# A nanobody against a GFA family protein, candidate by candidate

The target was a GFA family protein from Sphingomonadales.

Target sequence: MTIARHAHCRCGQLTATCFGAPVRVSACHCRACQRRTGGPFSAQARFPIDKVTIAGAFRVWERVAESGRHAWYRWCGECGGTIAYTNEGLDGLIAIPIGAFADDANDVELHP

Starting nanobody, numbered sequentially rather than by an antibody scheme: EVQLVESGGGVVQPGGSLRLSCAASGSISGIYTKAWYRQAPGKQRELVALIPRSGEEYSADSVKGRFTISRVNAKDTVYLQMNSLRPEDTALYYCYMQRYLYTSFEQYWGQGTLVTVSS

Predicted complex (target, then binder):
């Protein structure tokens, strides 16, 4: 049976529900990701976008990487937590920060 | 500009069945996923069932085996067949559609249709 994983922001109003296995789990150690997350790397799971739904209110922040490629971050305006982002060149995929799954029973399976 | 309209809600006895339907008021190209959410009084809105563009349906554990989502390809219509209804299924049910337009992620919500399960 297909596994459902539940992510949410710190305050809980912004949620993402993801069905099935991620296509990719990755970590990025670049300085931009370090500054953005406040940690030594960013960790994210990418899913087919049609297997993810998002509920709640979010703001969008657009970033342009050194490569010139765009990323669009959806984040909670109430608590600051990022719920999801999409990347130019990765059509059809959506990334969920692994930390947003912290309360999900299967979150350890996503650690890079 | 695009509106989702739900129908089929009502009052039903425990063990009964209802079929909800949802149609878009205009043409929506690029729809990737259709779904149903529900919200009971005092609770957060929760996903009930989802059908992606590929057609493989998913449902929440709380309704698995009882609710089935389906679609009709002709008119951007989505259905929720609800069987073996229980009092805890009482909620406002929302139609949801999302599309991937270029690099954006757009969401459409209906106004909701009320389902009440009581004797």
């Amino acid at each position: 049976m297909t596994i459902a994983r539940h992510a949410h922001c710190r305050c809980g109003q912004l949620t993402a529900t993801c069905f099935g296995a991620p296509v990719r789990v990755s970590a990025c150690h670049c300085r931009a990701c370090q500054r953005r997350t406040g940690g030594p790397f960013s960790a994210q799971a990418r899913f087919p976008i049609d297997k993810v739904t998002i509920a709640g209110a979010f703001r969008v922040w657009e970033r342009v990487a050194e490569s010139g490629r765009h990323a669009w971050y959806r984040w909670c305006g109430e608590c600051g937590g990022t719920i999801a982002y999409t990347n130019e060149g990765l059509d059809g995929l959506i990334a969920i920060p692994i930390g947003a799954f912290a309360d999900d029973a299967n979150d350890v399976e996503l650690h890079p | 500009e695009v509106q989702l309209v739900e129908s089929g809600g009502g009052v039903v006895q425990p063990g009964g069945s209802l079929r909800l339907s949802c149609a878009a008021s205009g043409s929506i190209s690029g729809i990737y996923t259709k779904a149903w959410y529900r919200q009971a009084p005092g609770k957060q809105r929760e996903l009930v069932a989802l059908i992606p563009r590929s057609g493989e349906e998913y449902s929440a554990d709380s309704v698995k085996g009882r609710f089935t989502i389906s679609r009709v390809n002709a008119k951007d219509t989505v259905y929720l067949q609800m069987n073996s209804l229980r009092p805890e299924d009482t909620a406002l049910y929302y139609c949801y559609m999302q599309r991937y337009l270029y690099t954006s992620f757009e969401q459409y919500w209906g106004q909701g249709t009320l389902v009440t399960v009581s004797s």

Nothing was measured in a lab: every structure and every outcome here is a computer prediction.

## Candidate 1

Checked in silico, P52H/E56H/Q107Y looked like a large downgrade from the starting design, which remained the template. Binder P52 had rested against target D50, while binder Q107 hydrogen-bonded to the backbone of target I54 and touched target F58. The candidate could not be placed reliably, so contacts could not show which new ring was unwelcome.

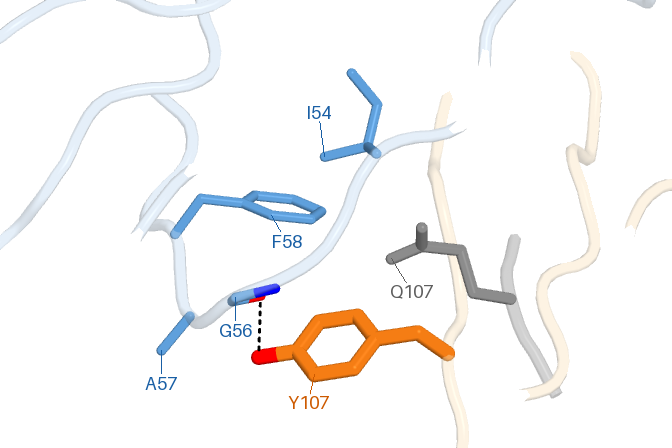
Q107Y beside target I54, G56, A57 and F58, with the old side chain gray, the new one orange and target residues blue. These views use one predicted model apiece and draw its polar contacts as dashes; the text goes by what most predictions agree on, which may be fewer bonds.

## Candidate 2

With P52I/Y100L introduced, the predicted verdict for binding was a large improvement, and this became the template. The pose shifted. In CDR2, I52 lay against target F19 and K51, whereas proline had met target D50. In CDR3, L100 gave up tyrosine's contact with target D91, kept target I49 and added target V52, I54 and I94. Branched aliphatic side chains plausibly suited these largely nonpolar patches, though neither substitution was tested alone.

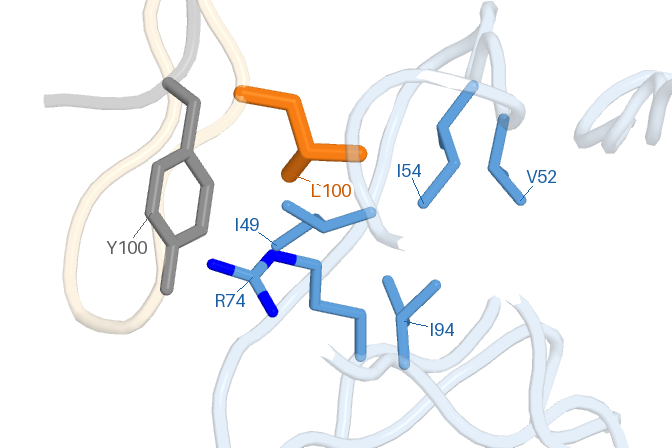
Y100L with target I49, V52, I54, R74 and I94, the old binder overlaid on the new pose.

## Candidate 3

Once T33E/L50G was made, the binder was predicted to grip far more loosely than the template. Binder T33 had touched target T53, and binder L50 had covered target T17, F19 and T53. No dependable pose emerged, but glycine probably stripped the cover from these strands, while glutamate put a charge alongside.

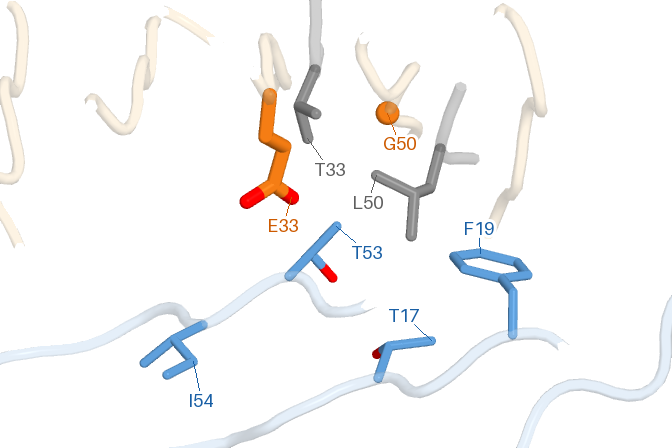
L50G and T33E with target T17, F19, T53 and I54.

## Candidate 4

The computed verdict on E57T/Y58F/S104T was a loss. Binder F58 still lay against target A4, H6 and F19, but lacked the hydroxyl for tyrosine's hydrogen bond to that histidine. Binder positions 57 and 104 remained peripheral, while binder Y102 lost hydrogen bonds to the backbone of target E88 and G89. Either set of missing bonds may have mattered.

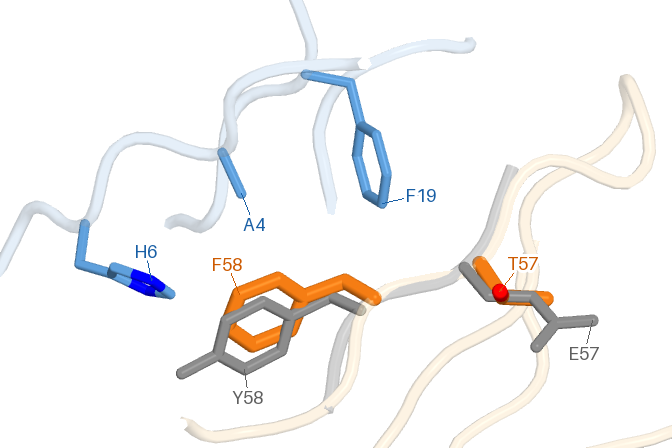
Y58F and E57T with target A4, H6 and F19.

## Candidate 5

E56D/E57T was a loss for predicted binding. Binder D56 kept the salt bridge to target K51 and the contact with target F19, but no longer hydrogen-bonded to target T2, perhaps because aspartate is one carbon shorter. Binder position 57 only grazed target F19, before and after.

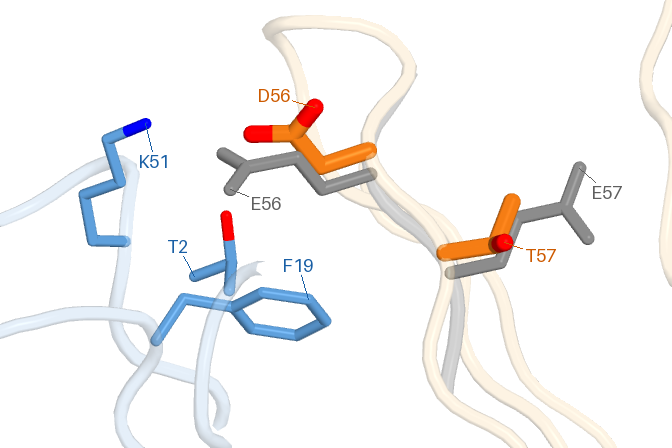
E56D and E57T with target T2, F19 and K51.

## Candidate 6

In silico, E57T/L100H/Y102R looked like a downgrade. Binder H100 gained hydrogen bonds to target R74 and the backbone of target V52, but lost target I94. Binder R102 formed a salt bridge with target D91, giving up tyrosine's bonds to the backbone of target N87, E88 and G89. The new polar contacts apparently did not compensate, although E57T, shared with the previous two losses, was also a suspect.

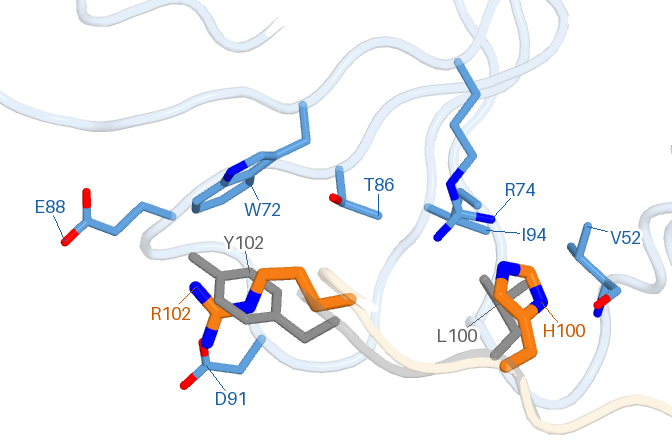
Y102R and L100H with target V52, W72, R74, T86, E88, D91 and I94.

## Candidate 7

Introducing Y58N/F105Y brought a predicted verdict of severe impairment. Binder N58 no longer reached target H6, and binder Y105 kept target F58 but lost target I54. Binder L100 also slipped off target I94. Thinner packing in both CDR2 and CDR3 was a likely cause.

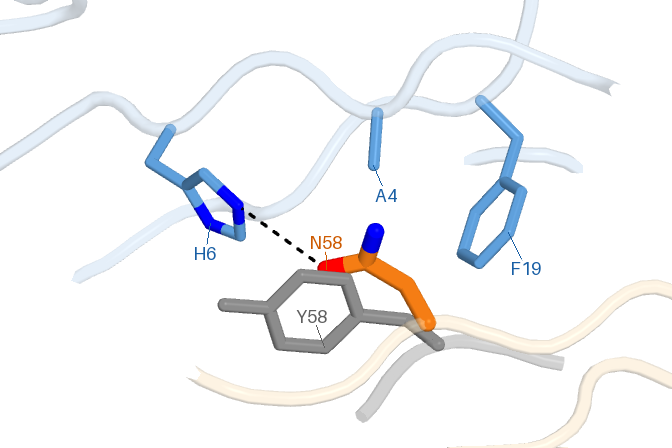
Y58N with target A4, H6 and F19.

## Candidate 8

With L50K/Q98L made, the modelled grip was far looser than the template's, and the pose was uncertain. Lysine brought a charge to where binder L50 had covered target T17, F19 and T53. Leucine's side chain could not reproduce the hydrogen bonds from binder Q98 to the backbone of target V52 and I54. Either change might have been enough.

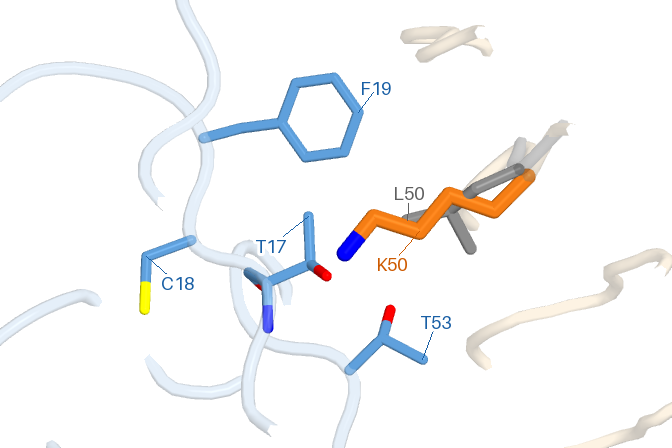
L50K with target T17, C18, F19 and T53, the candidate overlaid on the template's pose.

## Candidate 9

For E57M/Y58K, the computed verdict was a large loss. Binder M57 merely brushed target F19, as glutamate had. Binder K58 kept target A4 and F19 but lost target H6, and binder L100 again left target I94. A flexible, charged chain seemed a poor stand-in for tyrosine's flat ring.

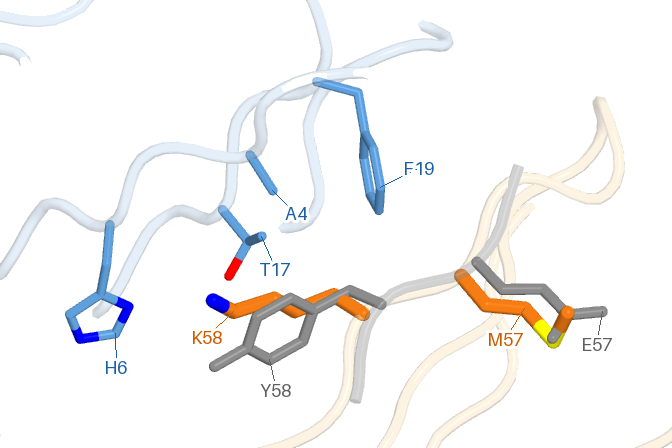
Y58K and E57M with target A4, H6, T17 and F19.

## Candidate 10

Y32N/E57I/T103I was a gain for predicted binding and became the template. Binder N32 hydrogen-bonded to target D50, where tyrosine had lacked a stable partner. Nearby, binder R53 gained a salt bridge to that aspartate, and binder T33 a hydrogen bond to target T53. Binder I103 met target W72 as threonine had, offering the indole a more hydrophobic surface, while binder I57 stayed marginal. The credit could not be divided.

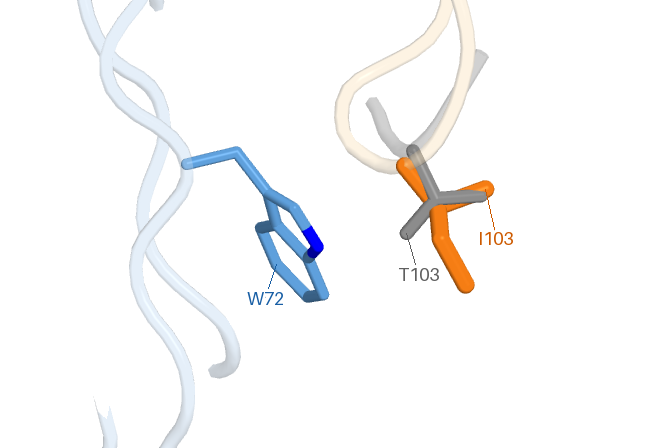
T103I with target W72.

## Candidate 11

Checked computationally, R53K/F105V looked like a wash, so the template stood. Binder K53 lost arginine's salt bridge to target D50, while the smaller binder V105 still reached target I54, F58 and R74. Neither the bridge nor the aromatic ring appeared essential.

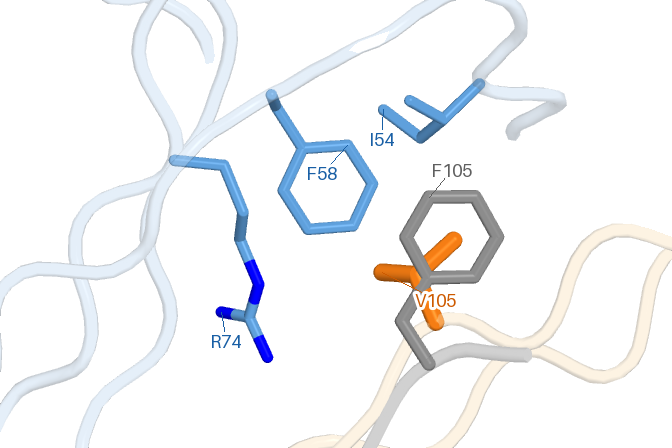
F105V with target I54, F58 and R74.

## Candidate 12

With I57W/L101P introduced, the predicted verdict was essentially no change, and neither was kept. Even tryptophan at binder position 57 only skimmed target F19. Binder P101 settled against target I49, which leucine had hardly reached, while binder R53 lost its salt bridge. These changes may have been minor or may have cancelled.

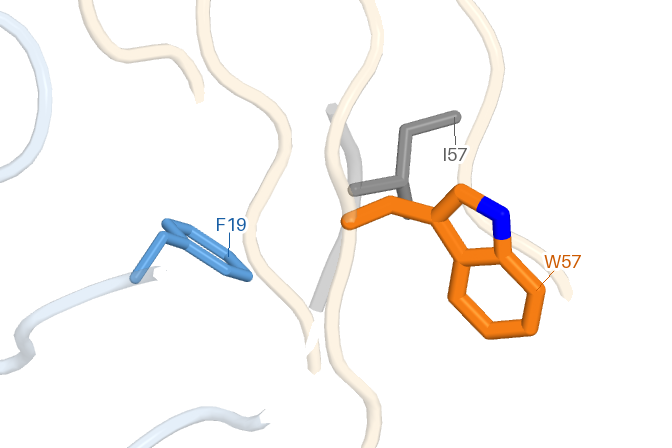
I57W with target F19.

## Candidate 13

Once L100E/Q107R was made, the binder was expected to hold far more loosely than the template. Binder E100 kept target I49 but lost target I94. Binder R107 preserved the hydrogen bond to the backbone of target G56 and added contact with target F58. The cost of drawing a carboxylate out of water onto a hydrophobic patch was a plausible explanation, though the arginine could not be cleared.

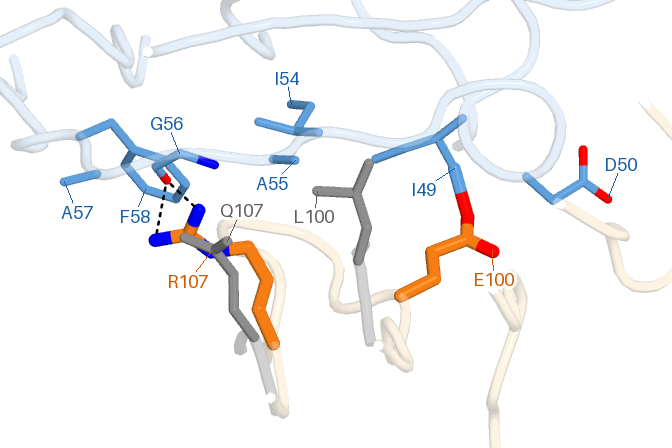
Q107R and L100E with target I49, D50, I54, A55, G56, A57 and F58.

## Candidate 14

The computed verdict on R53N/F105W was neutral, leaving the template unchanged. Binder N53 let go of target D50. Binder W105 kept phenylalanine's partners and added target A84, T86 and I94. There was evidently room for a larger ring, but the pair brought no net benefit.

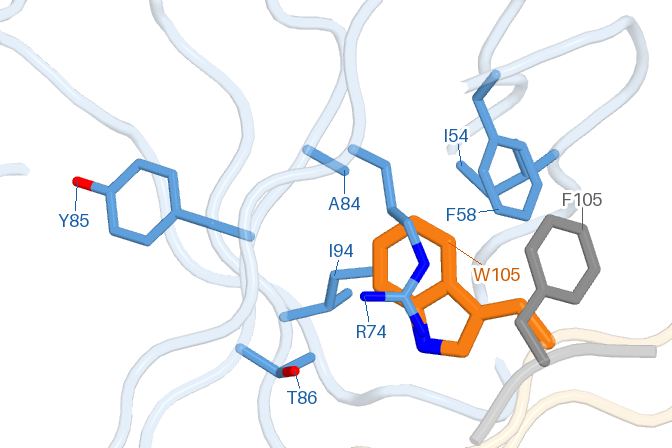
F105W with target I54, F58, R74, A84, Y85, T86 and I94.

## Candidate 15

S54L/Y58H was a large loss for predicted binding. Binder L54 stayed at the fringe, as serine had. Binder H58 retained target A4, H6 and F19, and even hydrogen-bonded to the target histidine. Binder N32 lost its bond to target D50, but that had also happened in neutral candidates. The contacts did not explain this result.

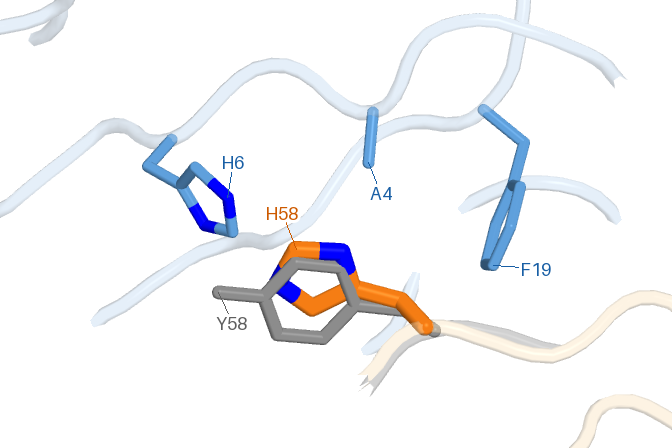
Y58H with target A4, H6 and F19.

## Candidate 16

In silico, E56Y/Y58V looked like a steep downgrade, with no trustworthy pose. Binder E56 had hydrogen-bonded to target T2 and paired with target K51, while binder Y58 had spanned target A4, H6 and F19. Removing the charge from one site and the ring from the other probably undermined CDR2's hold.

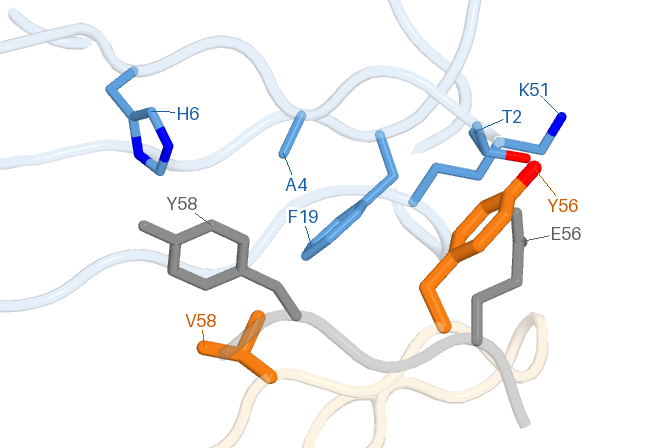
E56Y and Y58V with target T2, A4, H6, F19 and K51.

## Candidate 17

With Y102G/S104E introduced, the predicted verdict was improvement, and this became the template. Binder Y102 had touched target W72, T86, E88 and D91, whereas glycine only grazed target I49. Binder E104 had no lasting partner, where serine had brushed target R74. Elsewhere, binder S54 gained a hydrogen bond to target K51 and binder N32 switched to the backbone of target D50, while binder R53 and E56 each lost a polar contact. Glycine may have let CDR3 settle differently, but the contacts gave no clear explanation.

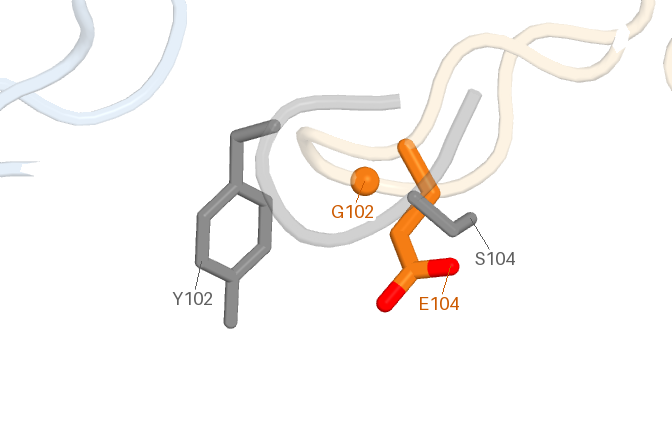
Y102G and S104E, the old binder overlaid on the new pose, with no target residue near enough to draw.

## The resulting design

The best design carried Y32N/P52I/E57I/Y100L/Y102G/T103I/S104E. It was predicted to bind far better than the start, with a confidently modelled interface.

Final sequence: EVQLVESGGGVVQPGGSLRLSCAASGSISGINTKAWYRQAPGKQRELVALIIRSGEIYSADSVKGRFTISRVNAKDTVYLQMNSLRPEDTALYYCYMQRLLGIEFEQYWGQGTLVTVSS

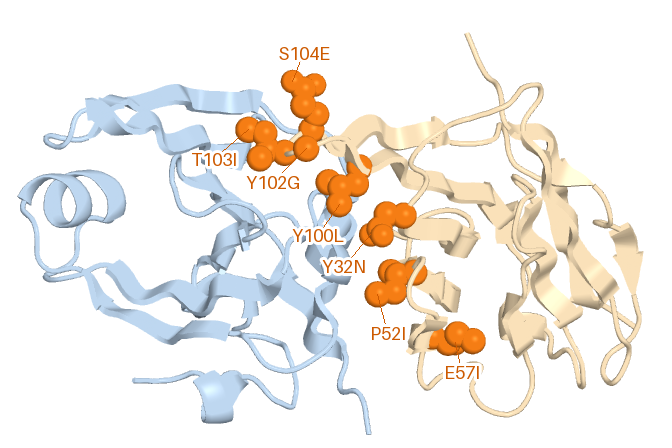
The whole final complex, with the target pale blue, the binder pale orange and side chains that differ from the start as orange spheres.

## What this target wants

The predictions favored hydrophobic cover over two target patches. Binder L50, I52 and Y58 surrounded target F19, while binder L100, I103 and F105 together covered target I49, I54, W72 and I94. Aliphatic side chains were favored at binder positions 50, 52, 100 and 103, and tyrosine at 58, where every candidate with a replacement fared worse.

Polar contacts completed the favored interface. Binder E56 paired with target K51, binder T33 hydrogen-bonded to target T53, and binder N32, Q44, Y96, Q98 and Q107 bonded to the target's backbone. Binder position 53 tolerated lysine or asparagine, 105 accepted valine or tryptophan, and 102 needed no side chain.

The predictions argued against charge or glycine at binder position 50, polar or charged residues at 100, and giving up binder E56 or Q98. Because substitutions always came in groups, each of these preferences remained an inference.